How does a binder get a grip on a surface that mixes charged side chains with greasy ones? That was the problem posed by this DUF4160 domain-containing protein. Its site set a helix rich in glutamate and arginine beside a strand, with leucine, valine and tyrosine among the charges. A partner had to cover the nonpolar groups without stranding the polar ones.

The target sequence was: MPTIRGFEKKKGFRFFFTSHDRGEEPHIHAEGSGGIMKVLLKDLSVEYSRGLTYSEERKILEIVERNRGFFIEEWRKFFKEK

The binder, a nanobody of 121 residues, started as: QVQLVESGGGLVQAGGSLRLSCTASGYGFIPVTMAWYRQAPGKERELVAAIRISKKTNYADSVKGRFTISRDNTKNTVSLQMDSLKPEDTAVYYCNAQNHYKKRGGEPDFWGQGTQVTVSS

Predicted starting complex, target first:
Amino acid sequence: MPTIRGFEKKKGFRFFFTSHDRGEEPHIHAEGSGGIMKVLLKDLSVEYSRGLTYSEERKILEIVERNRGFFIEEWRKFFKEK
Amino acid sequence: QVQLVESGGGLVQAGGSLRLSCTASGYGFIPVTMAWYRQAPGKERELVAAIRISKKTNYADSVKGRFTISRDNTKNTVSLQMDSLKPEDTAVYYCNAQNHYKKRGGEPDFWGQGTQVTVSS
């Protein structure tokens, strides 16, 4: 099982990344309502989205953008990157 | 597919106000950043103001304190309130919206047709 770095739920969504993400471009996974979304932290581009409504995708992107700096910082700590 | 429709341009005297509006439409489109650019005759297009989906804003120095950008994320509408207008604000103003899916080969952003703003002395 991968090691998971999860964050406090925000508006019903769980944000996380895992040890399987090592070496990839910094990103965050978001899940809710049985769906999942992968968002790149550089420019908020969506790598993929499955099982989420338009409204859910919009809310996730808003949350990720608001917390972008925090998620990048946490990514660097978790993977020990500069 | 994705359309940006601008409105609110026109002729106004110096010191006056105008409010520009732009609505982005398209299946599944979520504009991550919406912005206003302007281009005066013989000049390069320049950023006026941008607003991110989180509502964080960025303004050109020449418009700080006079222009206010805002957005409605449910309607994908961006507005630019332009107060204390000067003749040097005369330009065609363009709405811009950044795509949330920037996959290889995908369109990175979209532009409106432009709306003329003319500020007379």
């Amino acid at each position: 099982m991968p090691t998971i770095r999860g964050f406090e739920k925000k508006k019903g969504f769980r944000f996380f990344f895992t040890s399987h993400d090592r070496g990839e471009e910094p990103h965050i996974h978001a899940e809710g309502s049985g769906g999942i979304m992968k968002v790149l932290l550089k420019d908020l581009s969506v790598e993929y989205s499955r099982g989420l409504t338009y409204s859910e995708e919009r809310k996730i992107l808003e949350i990720v953008e608001r917390n972008r700096g925090f998620f990048i910082e946490e990514w660097r700590k978790f993977f020990k990157e500069k | 597919q994705v359309q940006l429709v601008e409105s609110g341009g026109g002729l106004v005297q110096a010191g006056g106000s105008l409010r520009l509006s732009c609505t982005a439409s398209g299946y599944g489109f979520i504009p991550v950043t919406m912005a206003w650019y302007r281009q005066a005759p013989g000049k390069e297009r320049e950023l006026v103001a941008a607003i991110r989906i989180s509502k964080k804003t960025n303004y050109a120095d020449s418009v700080k304190g006079r222009f206010t950008i805002s957005r409605d994320n449910t309607k994908n509408t961006v507005s630019l309130q332009m107060d204390s207008l000067k003749p040097e604000d005369t330009a065609v103003y363009y709405c811009n919206a950044q795509n949330h899916y920037k996959k290889r080969g995908g369109e990175p952003d979209f532009w409106g047709q432009g709306t003329q703003v003319t500020v007379s002395s």

Residues were numbered sequentially along each chain, not by an antibody scheme. All structures were modelled, and every effect came from comparing how the predicted interfaces were rated, with nothing measured.

In the starting model, I30 of the binder's CDR1 loop lay against the target's helical residues Y54, E57, R58 and L61. In CDR2, R52, I53 and S54 gathered around target E65, while CDR3 ran along the strand at target S45 and V46. This design served as the running best until another displaced it.

We began with V32P+R52K+I53M+K102N, which was predicted to weaken binding severely. Binder V32 had touched target L44, R52 had formed a salt bridge with target E65, I53 had rested on target L61, E62 and E65, and K102 had met target S45. The mutant could not be placed reliably, so its contacts were unknown. Lysine kept arginine's charge but not its hydrogen-bonding geometry, and proline removed a backbone NH, though neither could be singled out.

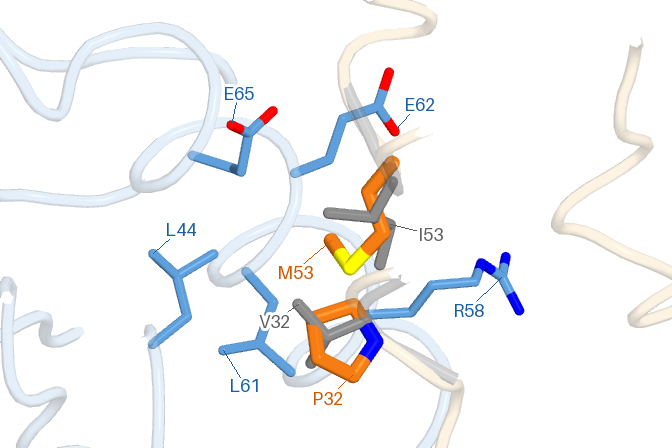
I53M and V32P, overlaid on the earlier pose near target L44, L61 and E65, with old side chains gray, new ones orange and target residues blue. The close-ups each come from a single predicted structure, whose polar contacts are dashed; the description keeps to bonds found in a majority of the models.

S54A+H100N was expected to enhance affinity, and it became the running best. In CDR2, alanine gave up serine's side-chain hydrogen bond to target E65 but kept the backbone one. In CDR3, asparagine preserved the backbone pairing with target V46 while shedding histidine's packing against target V46 and L61. Meanwhile, the backbone of binder I53 gained a hydrogen bond to target E65, and framework N73 reached target R58. Smaller side chains may have let the loops settle better, but the credit belonged to the pair.

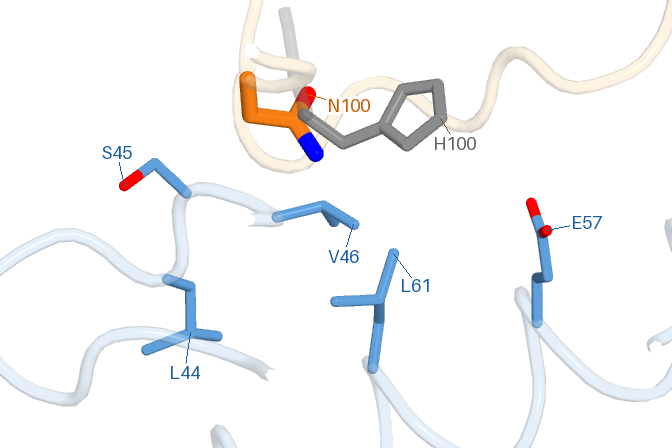
H100N beside target S45, V46 and L61.

I30V brought a predicted gain and was carried forward too. Valine met the same target residues as isoleucine had: Y54, E57, R58 and L61. The contacts therefore did not explain the gain. One reading was that this patch of helix suited a branched hydrophobic group and accommodated the shorter one more easily.

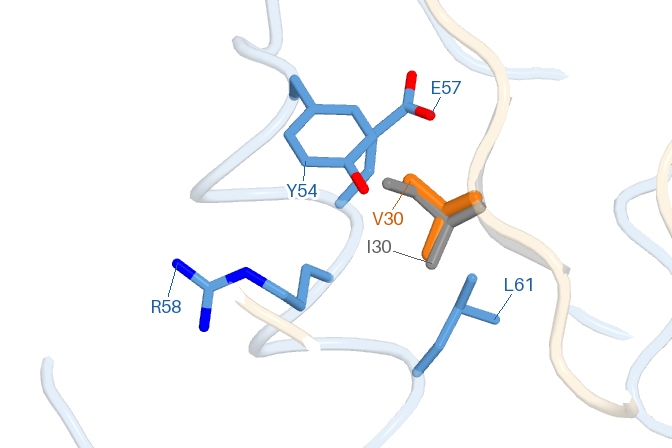
I30V among target Y54, E57, R58 and L61.

With F29L+A54K came a large predicted loss. Binder F29 had only grazed target Y54, whereas binder A54 sat against target E65 and bonded to it through the backbone. No dependable arrangement emerged for the mutant. Lysine might seem a natural partner for glutamate, but its length may have been awkward so close to the helix, and losing the aromatic ring in CDR1 could also have mattered.

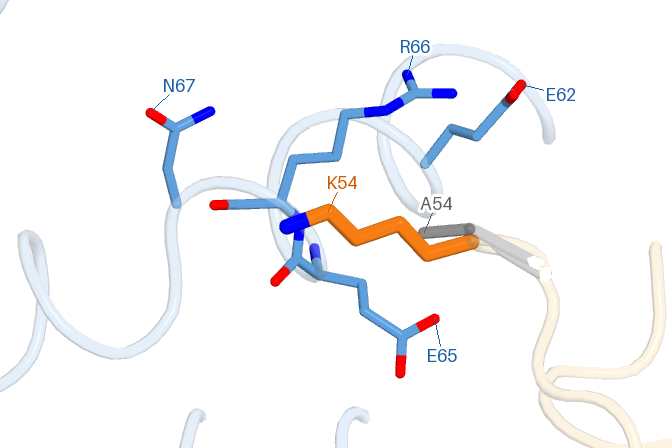
A54K, superimposed on the earlier pose near target E62, E65 and R66.

N99T, in CDR3, was expected to reduce affinity. Neither residue made a lasting contact with the target, yet the surroundings shifted. Binder V32 lost touch with target L61, while binder N73 gained a backbone hydrogen bond to target R58 and binder N100 met target S45. Threonine branches next to the backbone, so it may have altered the shape of the loop.

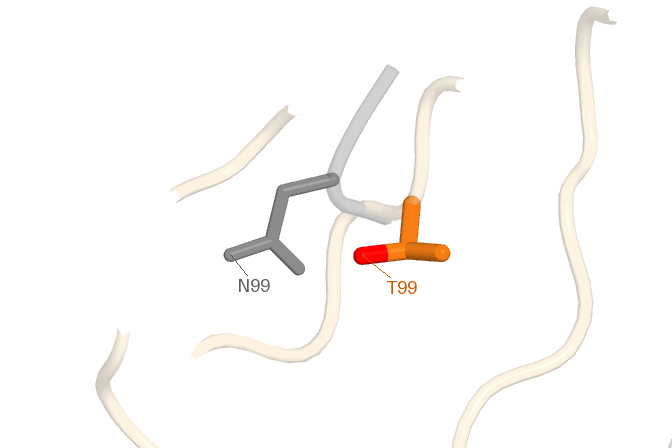
N99T, with no target residue near enough to appear.

F29L+V32L+R52S+I53A was expected to be a far weaker binder, and the model could not settle on a complex. In the running best, binder V32 touched target L44 and L61, and I53 spanned target R58, L61, E62 and E65. Alanine could cover little of that surface, and serine could not reproduce the salt bridge from R52 to target E65. Those were plausible costs, though the leucines in CDR1 may have contributed.

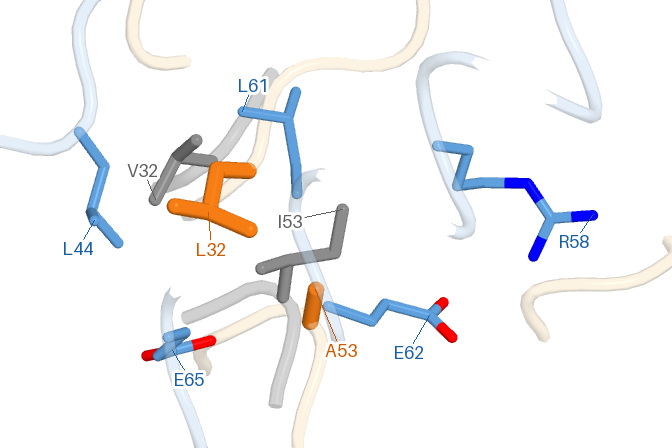
I53A and V32L near target L44, R58, L61 and E65.

K56I was predicted to be neutral and was not kept. The CDR2 lysine had had no regular partner on the target, and isoleucine came to rest against target E65. Nonpolar contact with a charged residue apparently offered little here: an added contact did not have to mean a better interface.

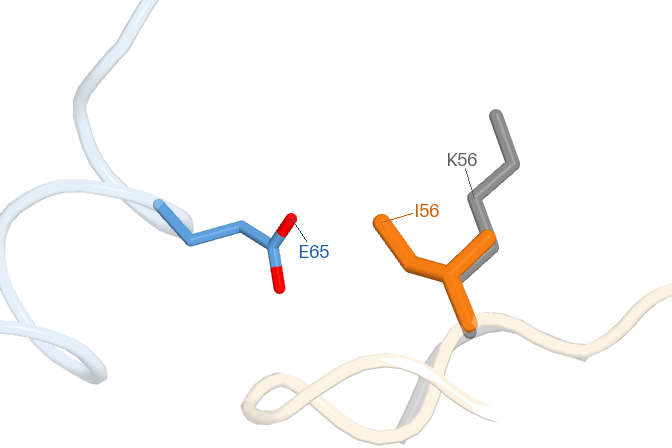
K56I next to target E65.

G28Y+R52F+I53L+Y101H was predicted to be strongly deleterious, and it left no trustworthy structure to inspect. Binder Y101 had been lying against target V46 and hydrogen bonding to target E57, a reach that the shorter histidine might not match. Phenylalanine removed the charge facing target E65, leucine reshaped the side chain lying on the helix, and tyrosine added bulk where binder G28 had skimmed target E57. Their effects could not be separated.

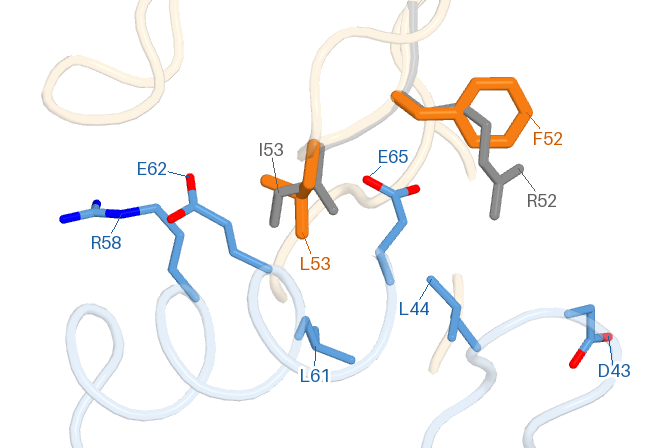
I53L and R52F near target L44, L61, E62 and E65.

A54S+R104Y was expected to reduce affinity sharply. The restored serine regained its side-chain hydrogen bond to target E65 and added a backbone one to target R66, but binder I53 lost its backbone bond to target E65. At CDR3 position 104, neither arginine nor tyrosine held a consistent contact. Serine may have disturbed the seating of CDR2, or removing a positive charge may have hurt near this glutamate-rich site.

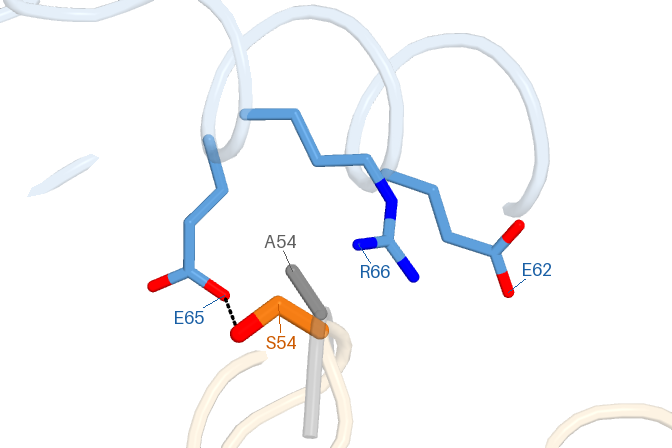
A54S beside target E62, E65 and R66.

For G28T, predicted binding was essentially unchanged, and the running best stood. The glycine's faint contact with target E57 disappeared, and threonine found no partner of its own, although neighbouring binder Y27 now leaned on target Y54. CDR1 seemed to tolerate a small side chain here without profiting from it.

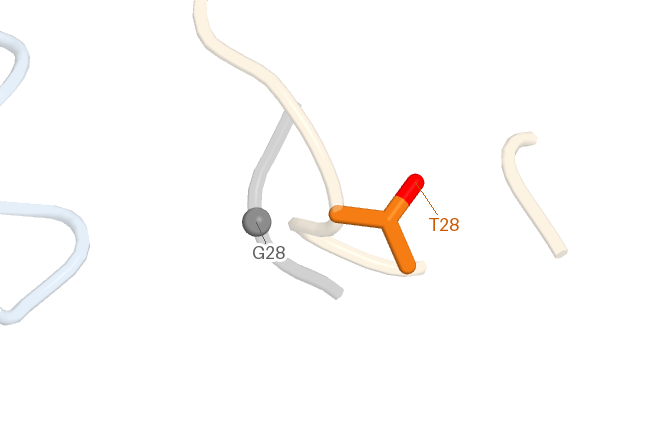
G28T, with no target residue within drawing range.

R52I+I53V+Y101F+K103R was predicted to weaken binding greatly, and its position on the target remained uncertain. Isoleucine could not form the salt bridge to target E65, and phenylalanine lacked the hydroxyl suited to bonding with target E57. Valine shortened a side chain that lay across the helix, while binder K103 had only brushed target V46 and E47. Substitutions that looked conservative could thus have removed useful chemistry.

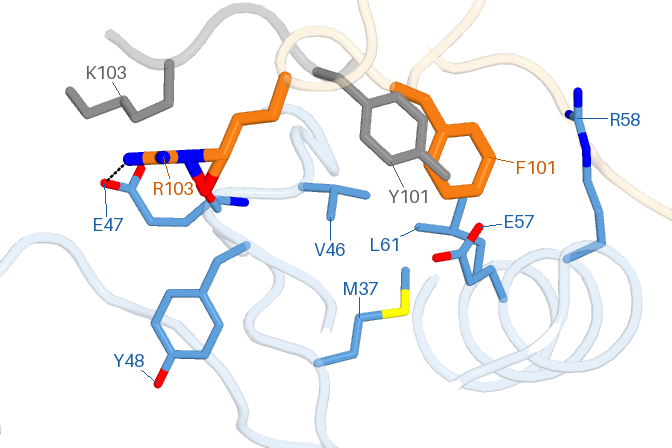
Y101F and K103R near target V46, E47, E57 and L61.

F29L+Y101E also gave a large predicted loss, with no credible complex. Glutamate replaced the ring that had covered target V46 and would have brought a negative charge toward target E57, so repulsion was a reasonable guess. Still, F29L had now appeared in three heavy predicted losses, never alone, and its slight contact with target Y54 did not rule out a role in shaping CDR1.

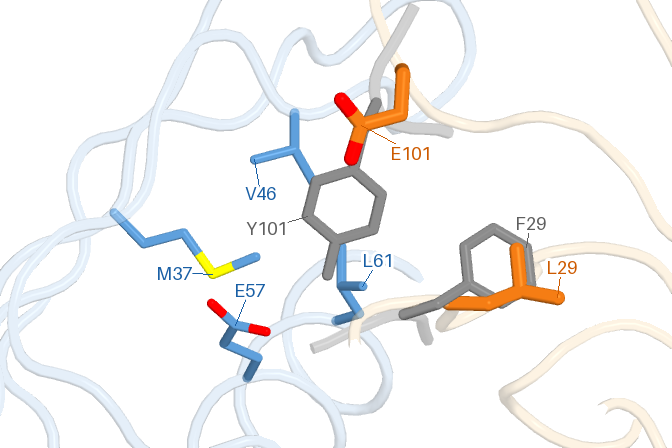
Y101E and F29L, shown with target M37, V46, E57 and L61.

R52Y+A54W+Y101A+K103T was expected to be a much weaker binder. Again the model gave no reliable placement, so only the old contacts could guide us. Two large rings replaced the arginine and alanine beside target E65, probably crowding the helix while removing the salt bridge. In CDR3, alanine could neither cover target V46 as tyrosine had nor bond to target E57, and threonine replaced a lysine at the fringe of the interface.

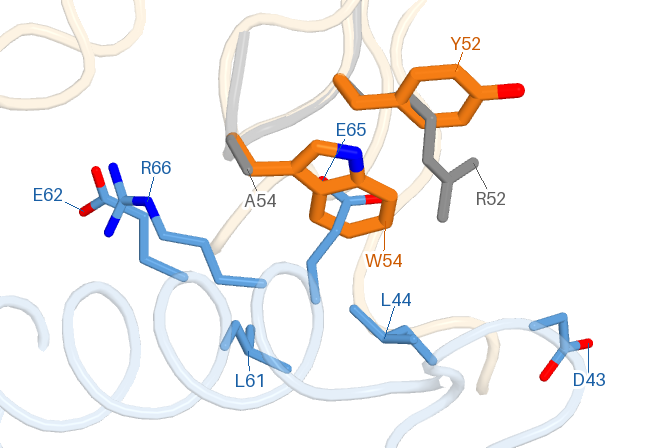
R52Y and A54W, laid onto the earlier pose near target L61, E62, E65 and R66.

G28T+F29Y+P31M+T57A was predicted to strengthen binding and took over as the running best. Binder Y29 grazed target Y54 much as phenylalanine had, and T28, M31 and CDR2's A57 made no persistent contacts. The new interactions lay elsewhere: binder Y27 met target Y54, and binder R104 formed a salt bridge with target E57. G28T alone had produced that Y27 contact without a predicted gain, so the other mutations probably contributed, perhaps by changing how the loops sat.

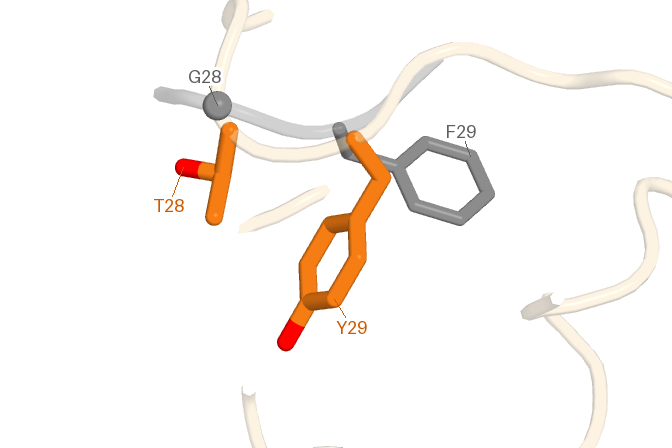
F29Y and G28T, with no target residue close enough to be shown.

Y27M+Y29W+V32L+R52S was expected to lower affinity substantially. Methionine and tryptophan kept their predecessors' contacts with target Y54, and leucine still touched target L44. Serine, however, offered target E65 only a hydrogen bond in place of arginine's salt bridge and packing. Binder K102 also shifted toward target D43 and S45, abandoning the backbone pairing with target V46 and the salt bridge with target E47 that it made in the running best. Looser anchoring of both CDR2 and CDR3 was a plausible explanation.

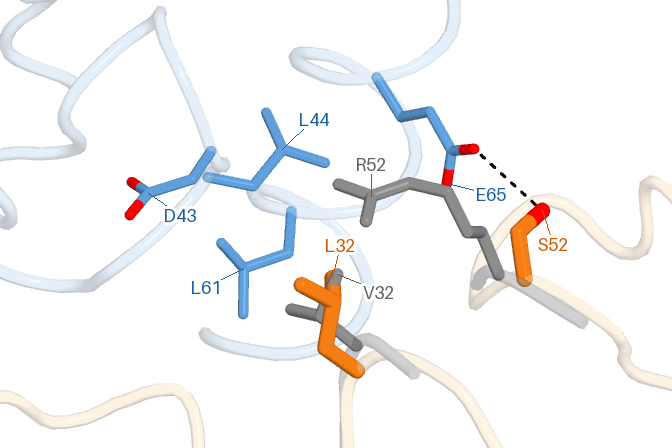
V32L and R52S near target D43, L44, L61 and E65.

Y29H was predicted to be deleterious. Where tyrosine had lightly touched target Y54, histidine made a hydrogen bond to target E57, and binder N73 gained a backbone bond to target Y54. But binder Y27 left target Y54, and V30 lost contact with target E57 and L61. The new polar bonds seemed a poor exchange for CDR1's fit against the helix.

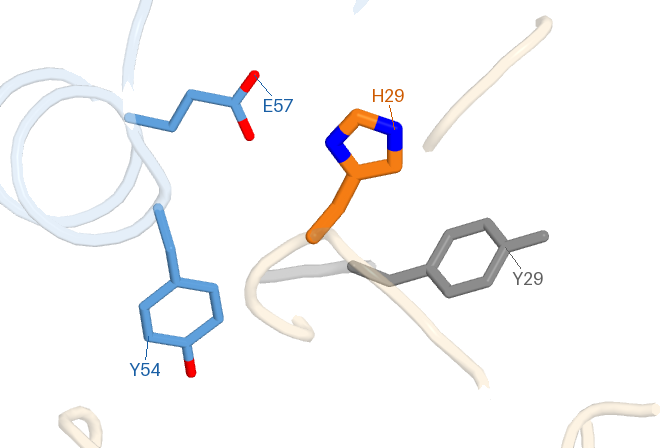
Y29H near target Y54 and E57.

The best design overall therefore carried G28T+F29Y+V30 in CDR1, that valine coming from I30V, together with P31M+S54A+T57A+H100N. It was expected to be a far stronger binder than the start, although its modelled interface was only moderately certain.

Its sequence was: QVQLVESGGGLVQAGGSLRLSCTASGYTYVMVTMAWYRQAPGKERELVAAIRIAKKANYADSVKGRFTISRDNTKNTVSLQMDSLKPEDTAVYYCNAQNNYKKRGGEPDFWGQGTQVTVSS

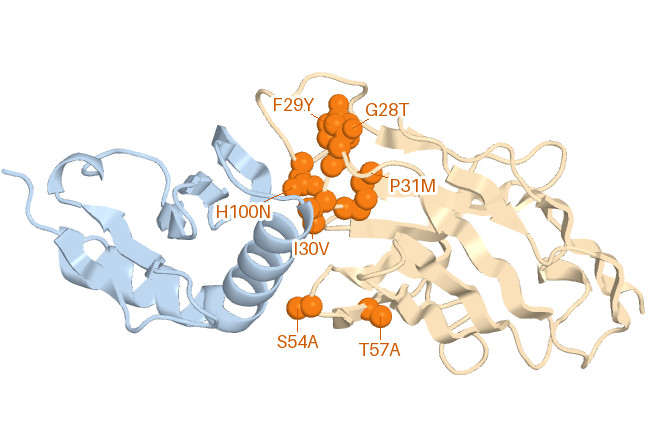
The final complex, with the target pale blue, the binder pale orange and side chains that differ from the start as orange spheres.

So what did this target want? Along the helix, the predictions favored compact hydrophobic groups, with valine at binder position 30 against target Y54 and L61, and isoleucine at 53 over target L61 and E62. Binder V32 covered target L44, and a small alanine at 54 sat beside target E65. Around these, the favored design met target glutamates with positive charges: binder R52 with E65, K102 with E47 and R104 with E57. On the strand, binder N100 and K102 paired through their backbones with target V46, while Y101 supplied a ring for that valine and a hydroxyl for target E57.

The predictions argued against replacing binder V32, R52, I53 or Y101, or putting bulk at 54, although those changes were only ever tested in combinations. Single mutations spoke more directly against threonine at 99 and histidine at 29. Above all, the models favored keeping the loops seated on the helix and strand over adding a hydrogen bond at the expense of that fit.